# Mutating a nanobody against a DUF2489 protein

The target was a DUF2489 domain-containing protein from Undibacterium, possibly a single domain of it.

Target sequence: MNHEDYVQSVHGQIVKTAMAMQSGEMSYLLGARKLDALRHEASVKNDDEDFMVFVAIASDTDDFPLGTVREYWDKDALAKLQPEIDAAETWAREHSEHICAKLIRRFS

Starting nanobody (VHH): QVQLVESGGGLVQPGGRLRLSCAASGFLDSFILIQWYRQSPGTERELVAAITTVRGRTDYGDSVKGRFTISRDNAKTTVYLEMNSLKPEDTATYYCSALNSYGSYWGRGTQVTVSS

Here is the predicted structure of the unmutated complex.
Amino acid sequence: MNHEDYVQSVHGQIVKTAMAMQSGEMSYLLGARKLDALRHEASVKNDDEDFMVFVAIASDTDDFPLGTVREYWDKDALAKLQPEIDAAETWAREHSEHICAKLIRRFS
Amino acid sequence: QVQLVESGGGLVQPGGRLRLSCAASGFLDSFILIQWYRQSPGTERELVAAITTVRGRTDYGDSVKGRFTISRDNAKTTVYLEMNSLKPEDTATYYCSALNSYGSYWGRGTQVTVSS
């Protein structure tokens, strides 16, 4: 795969991720982490304004157990932390769902 | 709709320190990230420091890490940049920037000059 094909595949992953966040298939917290990682291979500036929103969300929530890592956490600790995670999800959606639509338009 | 005003710049000797302030006219809770950038004539703007608005997570440019500290007040209306061990290469115009889902908002900048 040449570089241009790879970058286009990354752009496709960005769109799929943003769509999954909008549909509820992927949480905004996990989506922010994925978009943060994908930006490094998307041929965009390190401080690209559309991605910086997700960088900030990922950074603010980087210590939350999300996805499969939750299997290794104490169940009582998870239950105690879950209300904060849920609030962060709502906050993340409120501040970034507009950008998801923007990414879809930009990279489609 | 939002104004950002930087202050605290000036002339200082090498090894000295300064504290920059960024005051917001408006609610900072609509922003996700507050940043300090700097720019010297003939160069591109450089990220200096960033702080997230909810949990206050910080990040720094490599050239200032360990010397500069970004923080904000409890009222969430002012963001600070404490600059220690200043060097001549820190001479620049320093800009405060705030980011939300609609874009970045910028102050007019404050000059920092580090010279003997």
């Amino acid at each position: 795969m040449n570089h241009e094909d790879y970058v286009q595949s990354v752009h496709g992953q960005i769109v799929k991720t943003a769509m999954a966040m909008q549909s509820g298939e992927m949480s905004y917290l996990l989506g922010a982490r994925k978009l943060d990682a994908l930006r490094h291979e998307a041929s965009v500036k390190n401080d690209d304004e559309d991605f910086m929103v997700f960088v900030a969300i990922a950074s603010d929530t980087d210590d939350f157990p999300l996805g499969t890592v939750r299997e290794y956490w104490d169940k009582d600790a998870l239950a105690k932390l879950q209300p904060e995670i849920d609030a962060a999800e709502t906050w993340a959606r409120e501040h970034s769902e507009h950008i998801c639509a923007k990414l879809i338009r930009r990279f489609s | 709709q939002v104004q950002l005003v930087e202050s605290g710049g000036g002339l200082v000797q090498p090894g000295g320190r300064l504290r920059l302030s960024c005051a917001a006219s408006g609610f900072l809770d609509s922003f996700i990230l507050i940043q300090w950038y700097r720019q010297s004539p003939g160069t591109e703007r450089e990220l200096v420091a960033a702080i997230t608005t909810v949990r206050g997570r910080t990040d720094y440019g490599d050239s200032v890490k360990g010397r500069f500290t970004i923080s904000r007040d409890n009222a969430k209306t002012t963001v600070y940049l404490e600059m220690n061990s200043l060097k001549p290469e820190d001479t620049a115009t320093y800009y405060c920037s705030a980011l939300n889902s609609y874009g970045s908002y910028w102050g007019r900048g404050t000059q920092v000059t580090v010279s003997s």

Residues are numbered sequentially along each chain, not by an antibody scheme. All structures were modelled, and all binding effects were predicted from those models rather than measured.

The site was largely helical. On the target, Met52, Val53, Ala56 and Trp91 formed a hydrophobic patch, with His95 and His98 nearby. Acidic residues flanked it: Asp47 and Glu49 on one side, and Asp60, Asp62, Asp63 and Glu84 on the other. The binder's CDR1 started on the patch, CDR2 around target Asp60, and CDR3 between target Glu49 and the histidines. Each variant was made from, and compared with, the best design so far, called the reference.

## Ile32Tyr + Arg57Lys + Ser101Thr

The binder with Ile32Tyr + Arg57Lys + Ser101Thr was a stronger predicted hit than the start and became the reference. In CDR1, Tyr32 kept isoleucine's contacts with target Val53 and Trp91, gave up His95, reached Met52 and Ala56, and hydrogen-bonded to the Val53 backbone. In CDR2, Lys57 preserved the salt bridges to target Asp62 and Asp63. In CDR3, Thr101 added target His98 to serine's contact with His95. Fuller packing may have helped, but this variant could not apportion the credit.

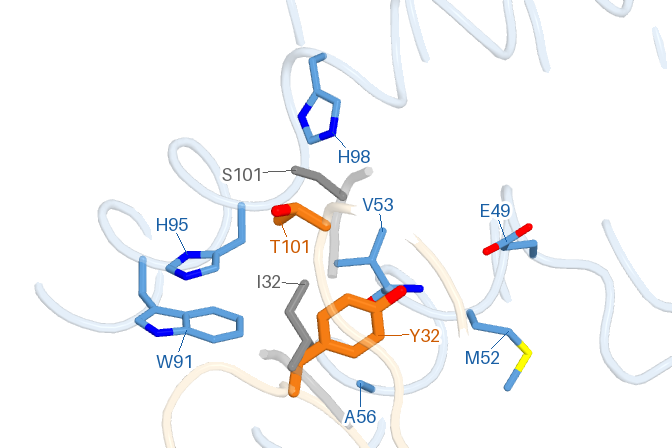
Ile32Tyr and Ser101Thr near target Met52, Val53, Trp91, His95 and His98, with old side chains gray, new ones orange and target residues blue. These views use one predicted model apiece and draw its polar contacts as dashes; the description keeps to bonds found in a majority of the models.

## Thr101Gly

The Thr101Gly variant's predicted affinity decreased. Glycine made a backbone hydrogen bond to target His98 but lost threonine's packing against both histidines, and a salt bridge from binder Arg45 to target Asp47 disappeared. A side chain here probably filled useful space.

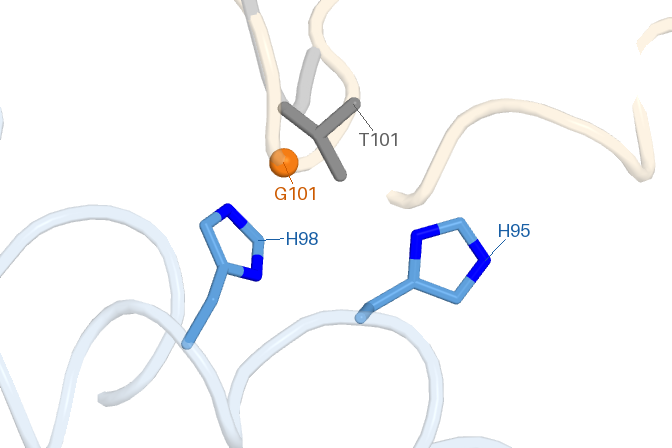
Thr101Gly beside target His95 and His98.

## Leu33Ile + Arg55Gly + Lys57Arg

The binder was altered by Leu33Ile + Arg55Gly + Lys57Arg, and its modelled grip loosened. In CDR1, Ile33 lost leucine's contact with target Ala56. In CDR2, Arg57 retained lysine's salt bridges, but Gly55 kept only a backbone hydrogen bond to target Asp60, forfeiting packing on Asp60 and Phe64 and salt bridges to Asp63 and Glu84. Removing a positive charge from this acidic region was a plausible cost, though not an isolated one.

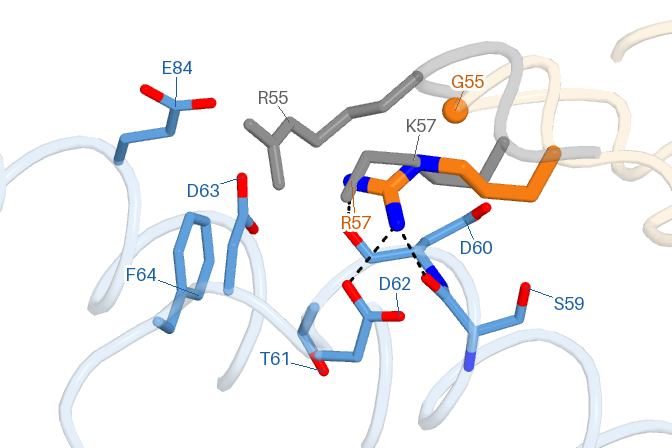
Arg55Gly and Lys57Arg near target Asp60, Asp62, Asp63, Phe64 and Glu84.

## Gly56Gln

Gly56Gln left predicted binding about the same, and the reference stayed. Both residues at this CDR2 position only grazed target Asp60, so the added amide apparently found no partner.

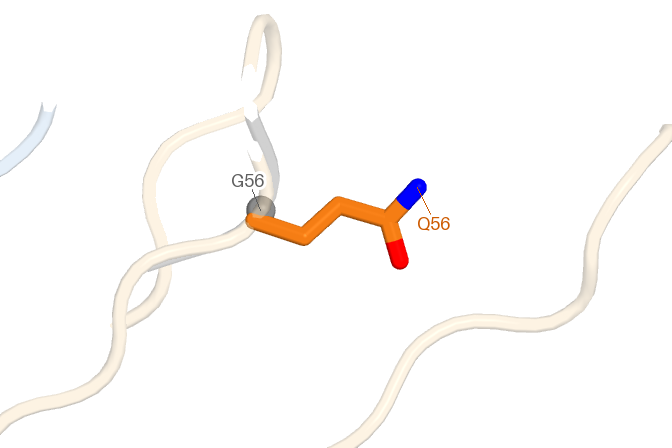
Gly56Gln, with no target residue close enough to be drawn.

## Leu33Ala + Lys57Arg + Gly103Asp

Leu33Ala + Lys57Arg + Gly103Asp appeared to impair predicted binding severely. The variant could not be placed reliably on the target, so its contacts were unknown. It shortened a side chain that had rested on target Ala56 and introduced a negative charge into CDR3, facing an acidic site; either could have contributed.

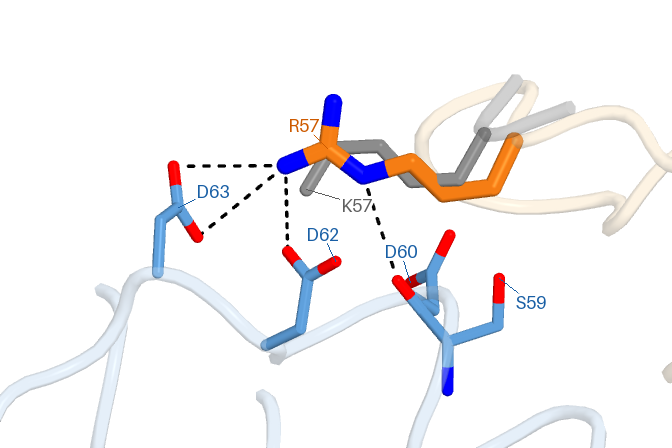
Lys57Arg near target Ser59, Asp60, Asp62 and Asp63.

## Ser104Tyr

The binder with Ser104Tyr was a far weaker predicted hit. This CDR3 serine had lightly touched target Glu49, whereas the tyrosine variant had no dependable binding mode. The ring may have been too bulky for that edge of the site.

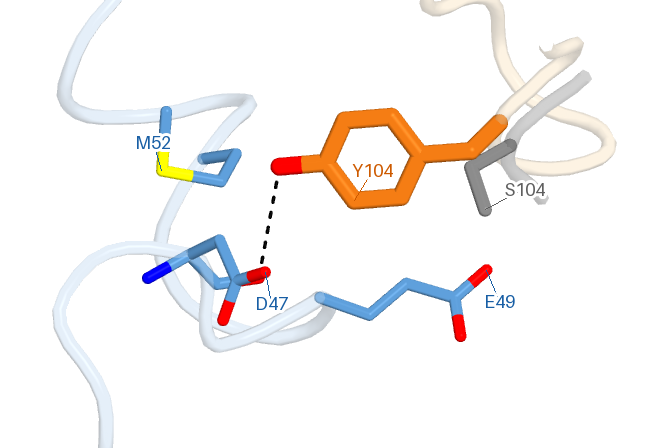
Ser104Tyr near target Asp47, Glu49 and Met52.

## Gly103Pro

The Gly103Pro variant's predicted affinity fell sharply, and its placement became uncertain. Binder Gly103 had made no lasting target contact, so lost contacts offered no explanation. Glycine permits backbone angles that proline forbids, and CDR3 may have needed them.

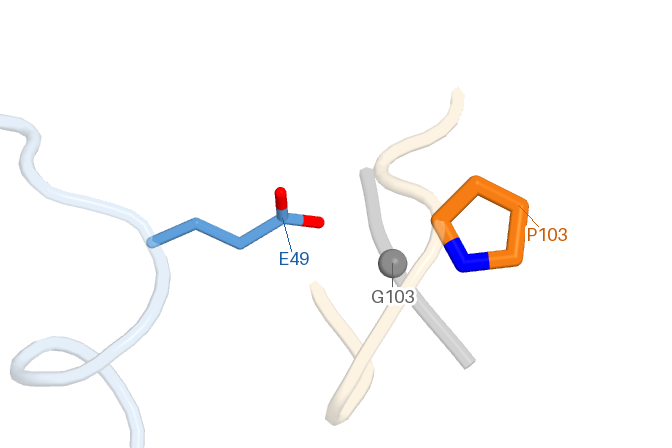
Gly103Pro, laid onto the earlier design's pose, near target Glu49.

## Gln35Leu

Gln35Leu tightened the binder's modelled grip and was carried into the reference. Both residues at this CDR1 position only brushed target Met52. Elsewhere, binder Tyr37 gained a hydrogen bond to target Asp47, and binder Lys57 one to the target's Ser59 backbone. Binder Tyr32 and Leu33 left target Ala56, and binder Arg45 lost its salt bridge. Leucine may have suited the edge of the hydrophobic patch better than an amide, but its own contacts did not explain the gain.

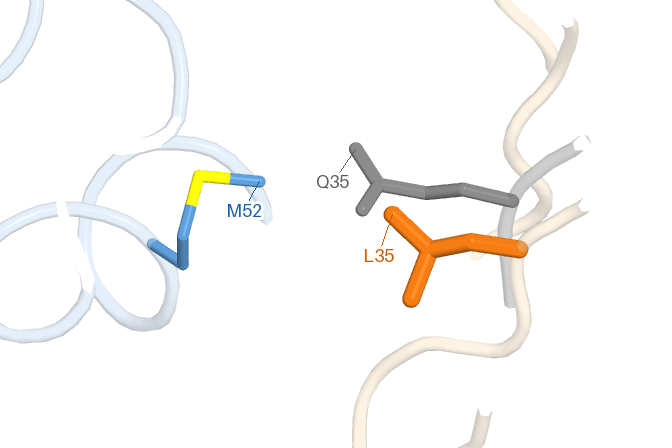
Gln35Leu beside target Met52.

## Tyr32Ile

Tyr32Ile deserved a look as a lone reversion, and it greatly impaired predicted binding. Isoleucine still packed against target Val53 and Trp91 but exchanged Met52 for His95. Contacts gained by binder Leu33, Lys57 and Leu99 did not compensate. This supported a role for tyrosine itself, perhaps because its broad ring spanned the patch better.

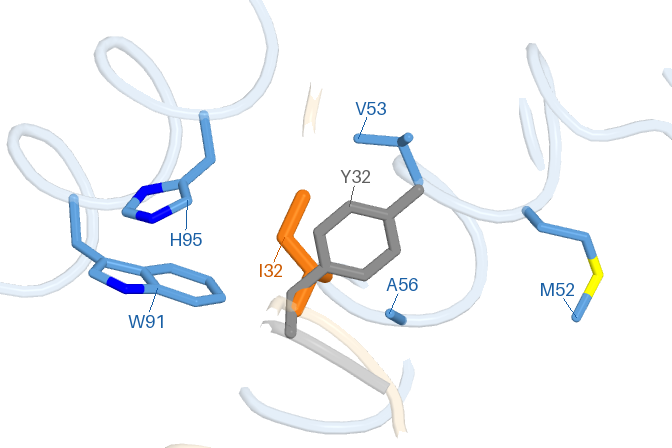
Tyr32Ile among target Met52, Val53, Ala56, Trp91 and His95.

## Thr52Arg

Thr52Arg appeared to weaken predicted binding greatly, leaving no convincing complex. In CDR2, the binder's threonine had packed against target Ala56 and Asp60 while hydrogen-bonding to Asp60. Arginine's charge complemented the region, but its length probably did not fit.

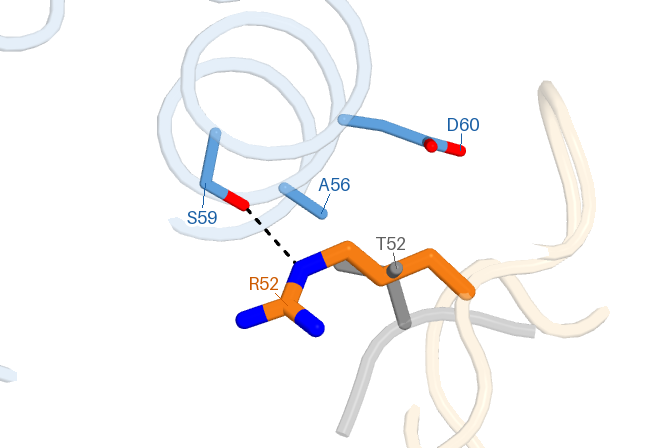
Thr52Arg near target Ala56, Ser59 and Asp60.

## Thr52Ser

The binder with Thr52Ser was a much weaker predicted hit, also without a reliable placement. Serine retained a hydroxyl that could in principle reach target Asp60, but lacked the methyl group. Together with the arginine result, this suggested that threonine's exact shape mattered.

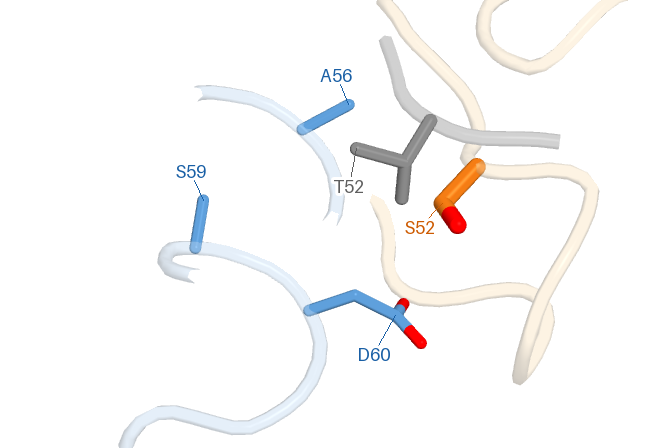
Thr52Ser near target Ala56, Ser59 and Asp60.

## Tyr32His + Thr52Asn + Lys57Tyr

Predicted affinity dropped steeply with Tyr32His + Thr52Asn + Lys57Tyr, and the binding mode was unresolved. The mutations put a smaller, more polar ring at the hydrophobic patch, replaced the sensitive threonine, and removed the charge paired with target Asp62. Their effects could not be separated.

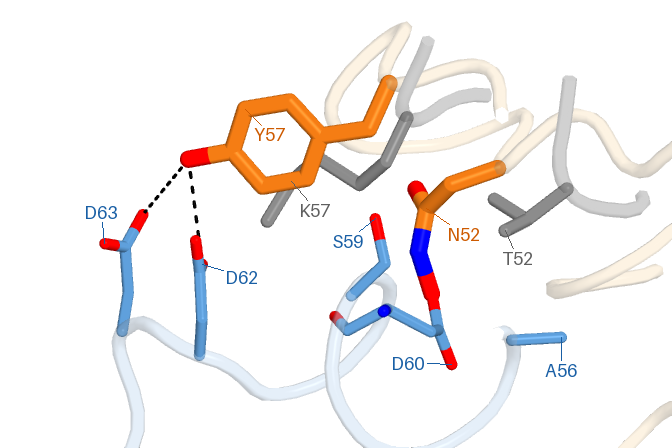
Thr52Asn and Lys57Tyr near target Ala56, Ser59, Asp60, Asp62 and Asp63.

## Arg55Asn + Gly56Ile + Lys57Tyr

Arg55Asn + Gly56Ile + Lys57Tyr loosened the modelled grip drastically, and no trustworthy pose emerged. CDR2 lost the positive charges that had paired with target Asp63 and Asp62, along with a flexible glycine. Poorer charge complementarity was one likely cause.

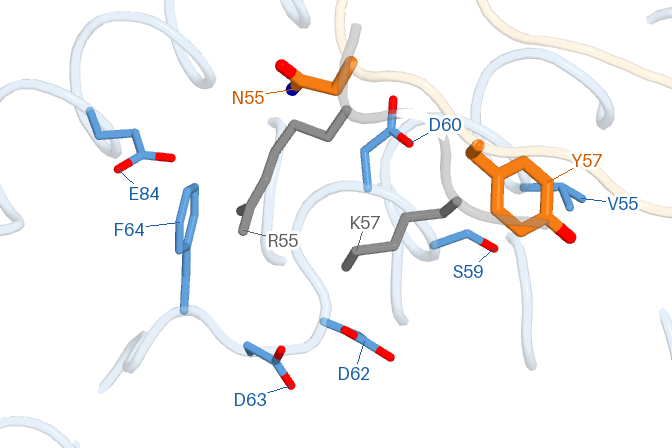
Arg55Asn and Lys57Tyr near target Asp60, Asp62, Asp63 and Glu84.

## Leu33Arg

Leu33Arg strongly impaired predicted binding. The binder's leucine had rested against target Met52, while the arginine variant could not be positioned with confidence. A long, charged side chain was presumably ill suited to this nonpolar surface.

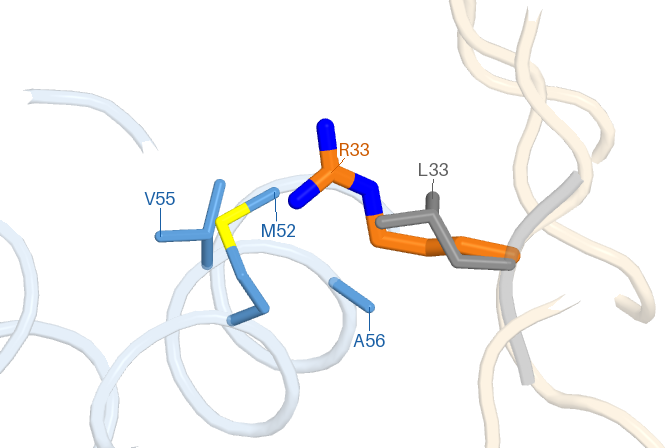
Leu33Arg, laid onto the earlier design's pose, near target Met52, Val55 and Ala56.

## Arg55Lys

Arg55Lys appeared to improve predicted binding, giving a new reference. Lysine still packed on target Asp60 and hydrogen-bonded to its backbone, but formed a salt bridge with Glu84 instead of Asp63. The hydrogen bond from the binder's own backbone at this position was lost. In CDR3, binder Leu99 gained packing and Ser104 a hydrogen bond with target Glu49. The slimmer cation may have let the whole binder settle more favorably.

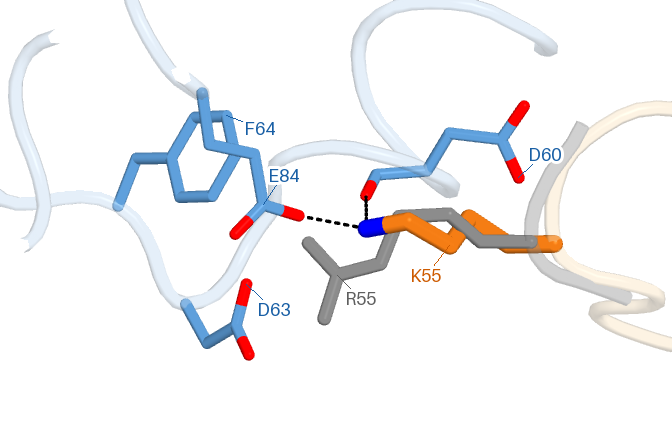
Arg55Lys near target Asp60, Asp63, Phe64 and Glu84.

## Gly56Tyr

The binder with Gly56Tyr was a weaker predicted hit. Like glycine, tyrosine scarcely reached target Asp60, and binder Leu99 lost its contact with target Glu49. Since glutamine had been tolerated, the ring may have shifted the binder, though the local contacts showed no cause.

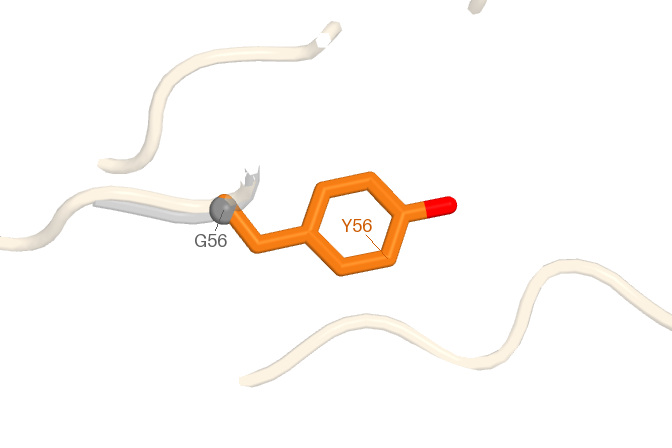
Gly56Tyr, with no target residue near enough to be shown.

## Leu33Gln + Leu35Asn + Ser104Asp

Predicted affinity decreased greatly with Leu33Gln + Leu35Asn + Ser104Asp, and the pose was uncertain. Polar amides replaced the leucines near target Met52, and a carboxylate replaced the serine that had hydrogen-bonded to target Glu49. Lost hydrophobic packing and charge repulsion were both plausible.

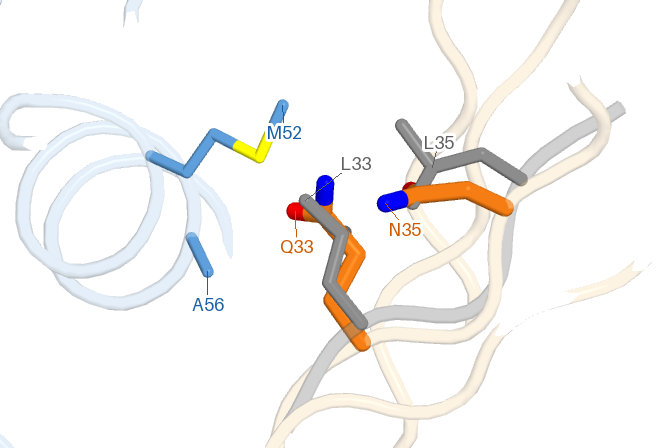
Leu33Gln and Leu35Asn near target Met52 and Ala56.

## Tyr32Phe + Leu35Ile + Ser104Thr

The binder was altered by Tyr32Phe + Leu35Ile + Ser104Thr, and its modelled grip loosened greatly. Yet binder Phe32 still covered target Met52, Val53 and Trp91, binder Ile35 still skimmed Met52, and binder Thr104 still hydrogen-bonded to target Glu49. Only the packing of binder Leu99 on that glutamate disappeared. The contacts did not account for so large a drop, and no single mutation could be blamed.

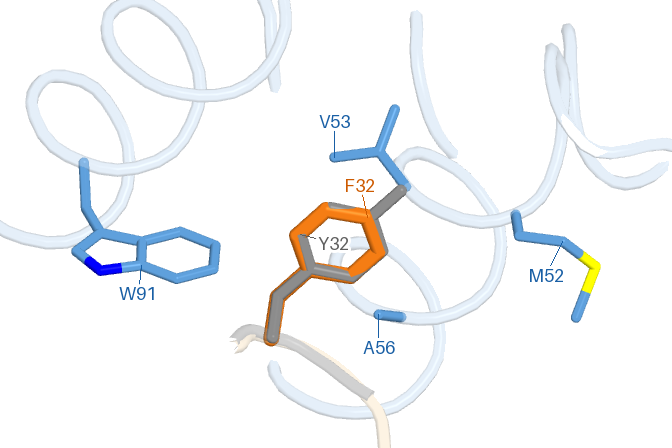
Tyr32Phe among target Met52, Val53, Ala56 and Trp91.

## The final design

The best design carried Ile32Tyr + Gln35Leu + Arg55Lys + Arg57Lys + Ser101Thr. It was predicted to bind far better than the start, with a confidently modelled interface.

Final sequence: QVQLVESGGGLVQPGGRLRLSCAASGFLDSFYLILWYRQSPGTERELVAAITTVKGKTDYGDSVKGRFTISRDNAKTTVYLEMNSLKPEDTATYYCSALNTYGSYWGRGTQVTVSS

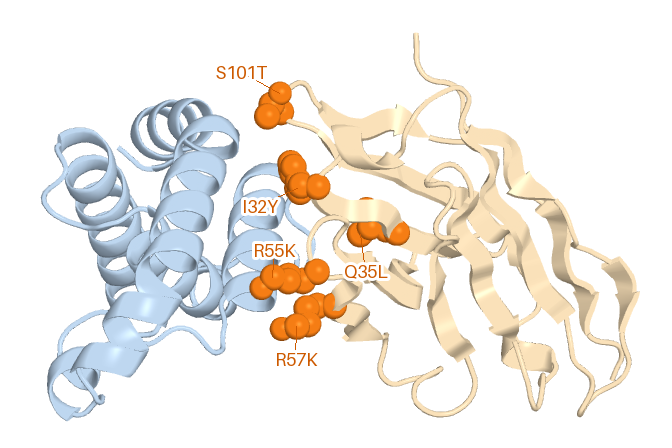
The final complex, with the target pale blue, the binder pale orange and the side chains that differ from the start as orange spheres.

## What this target wants from a binder

At the hydrophobic patch, the predictions favored binder Tyr32 across target Met52, Val53 and Trp91, with leucines at binder positions 33 and 35 beside target Met52. Binder Val54 and Leu99 also packed there, and framework Tyr37 hydrogen-bonded to target Asp47, although none of these was varied.

At the acidic region, the models favored compact binder Thr52 against target Ala56 and Asp60, and positive charges reaching target Glu84 and Asp62 from binder positions 55 and 57. Lysine outperformed arginine at 55, whereas that choice was never isolated at 57. In CDR3, they favored Thr101 against the target's histidines, a flexible Gly103, and a small Ser104 facing target Glu49.

The predictions argued against arginine at binder position 33, either arginine or serine at 52, tyrosine at 56 or 104, glycine at 101, and proline at 103. Removing CDR2's positive charges or adding acidic residues to CDR3 also looked unfavorable, though that evidence came only from combined mutations.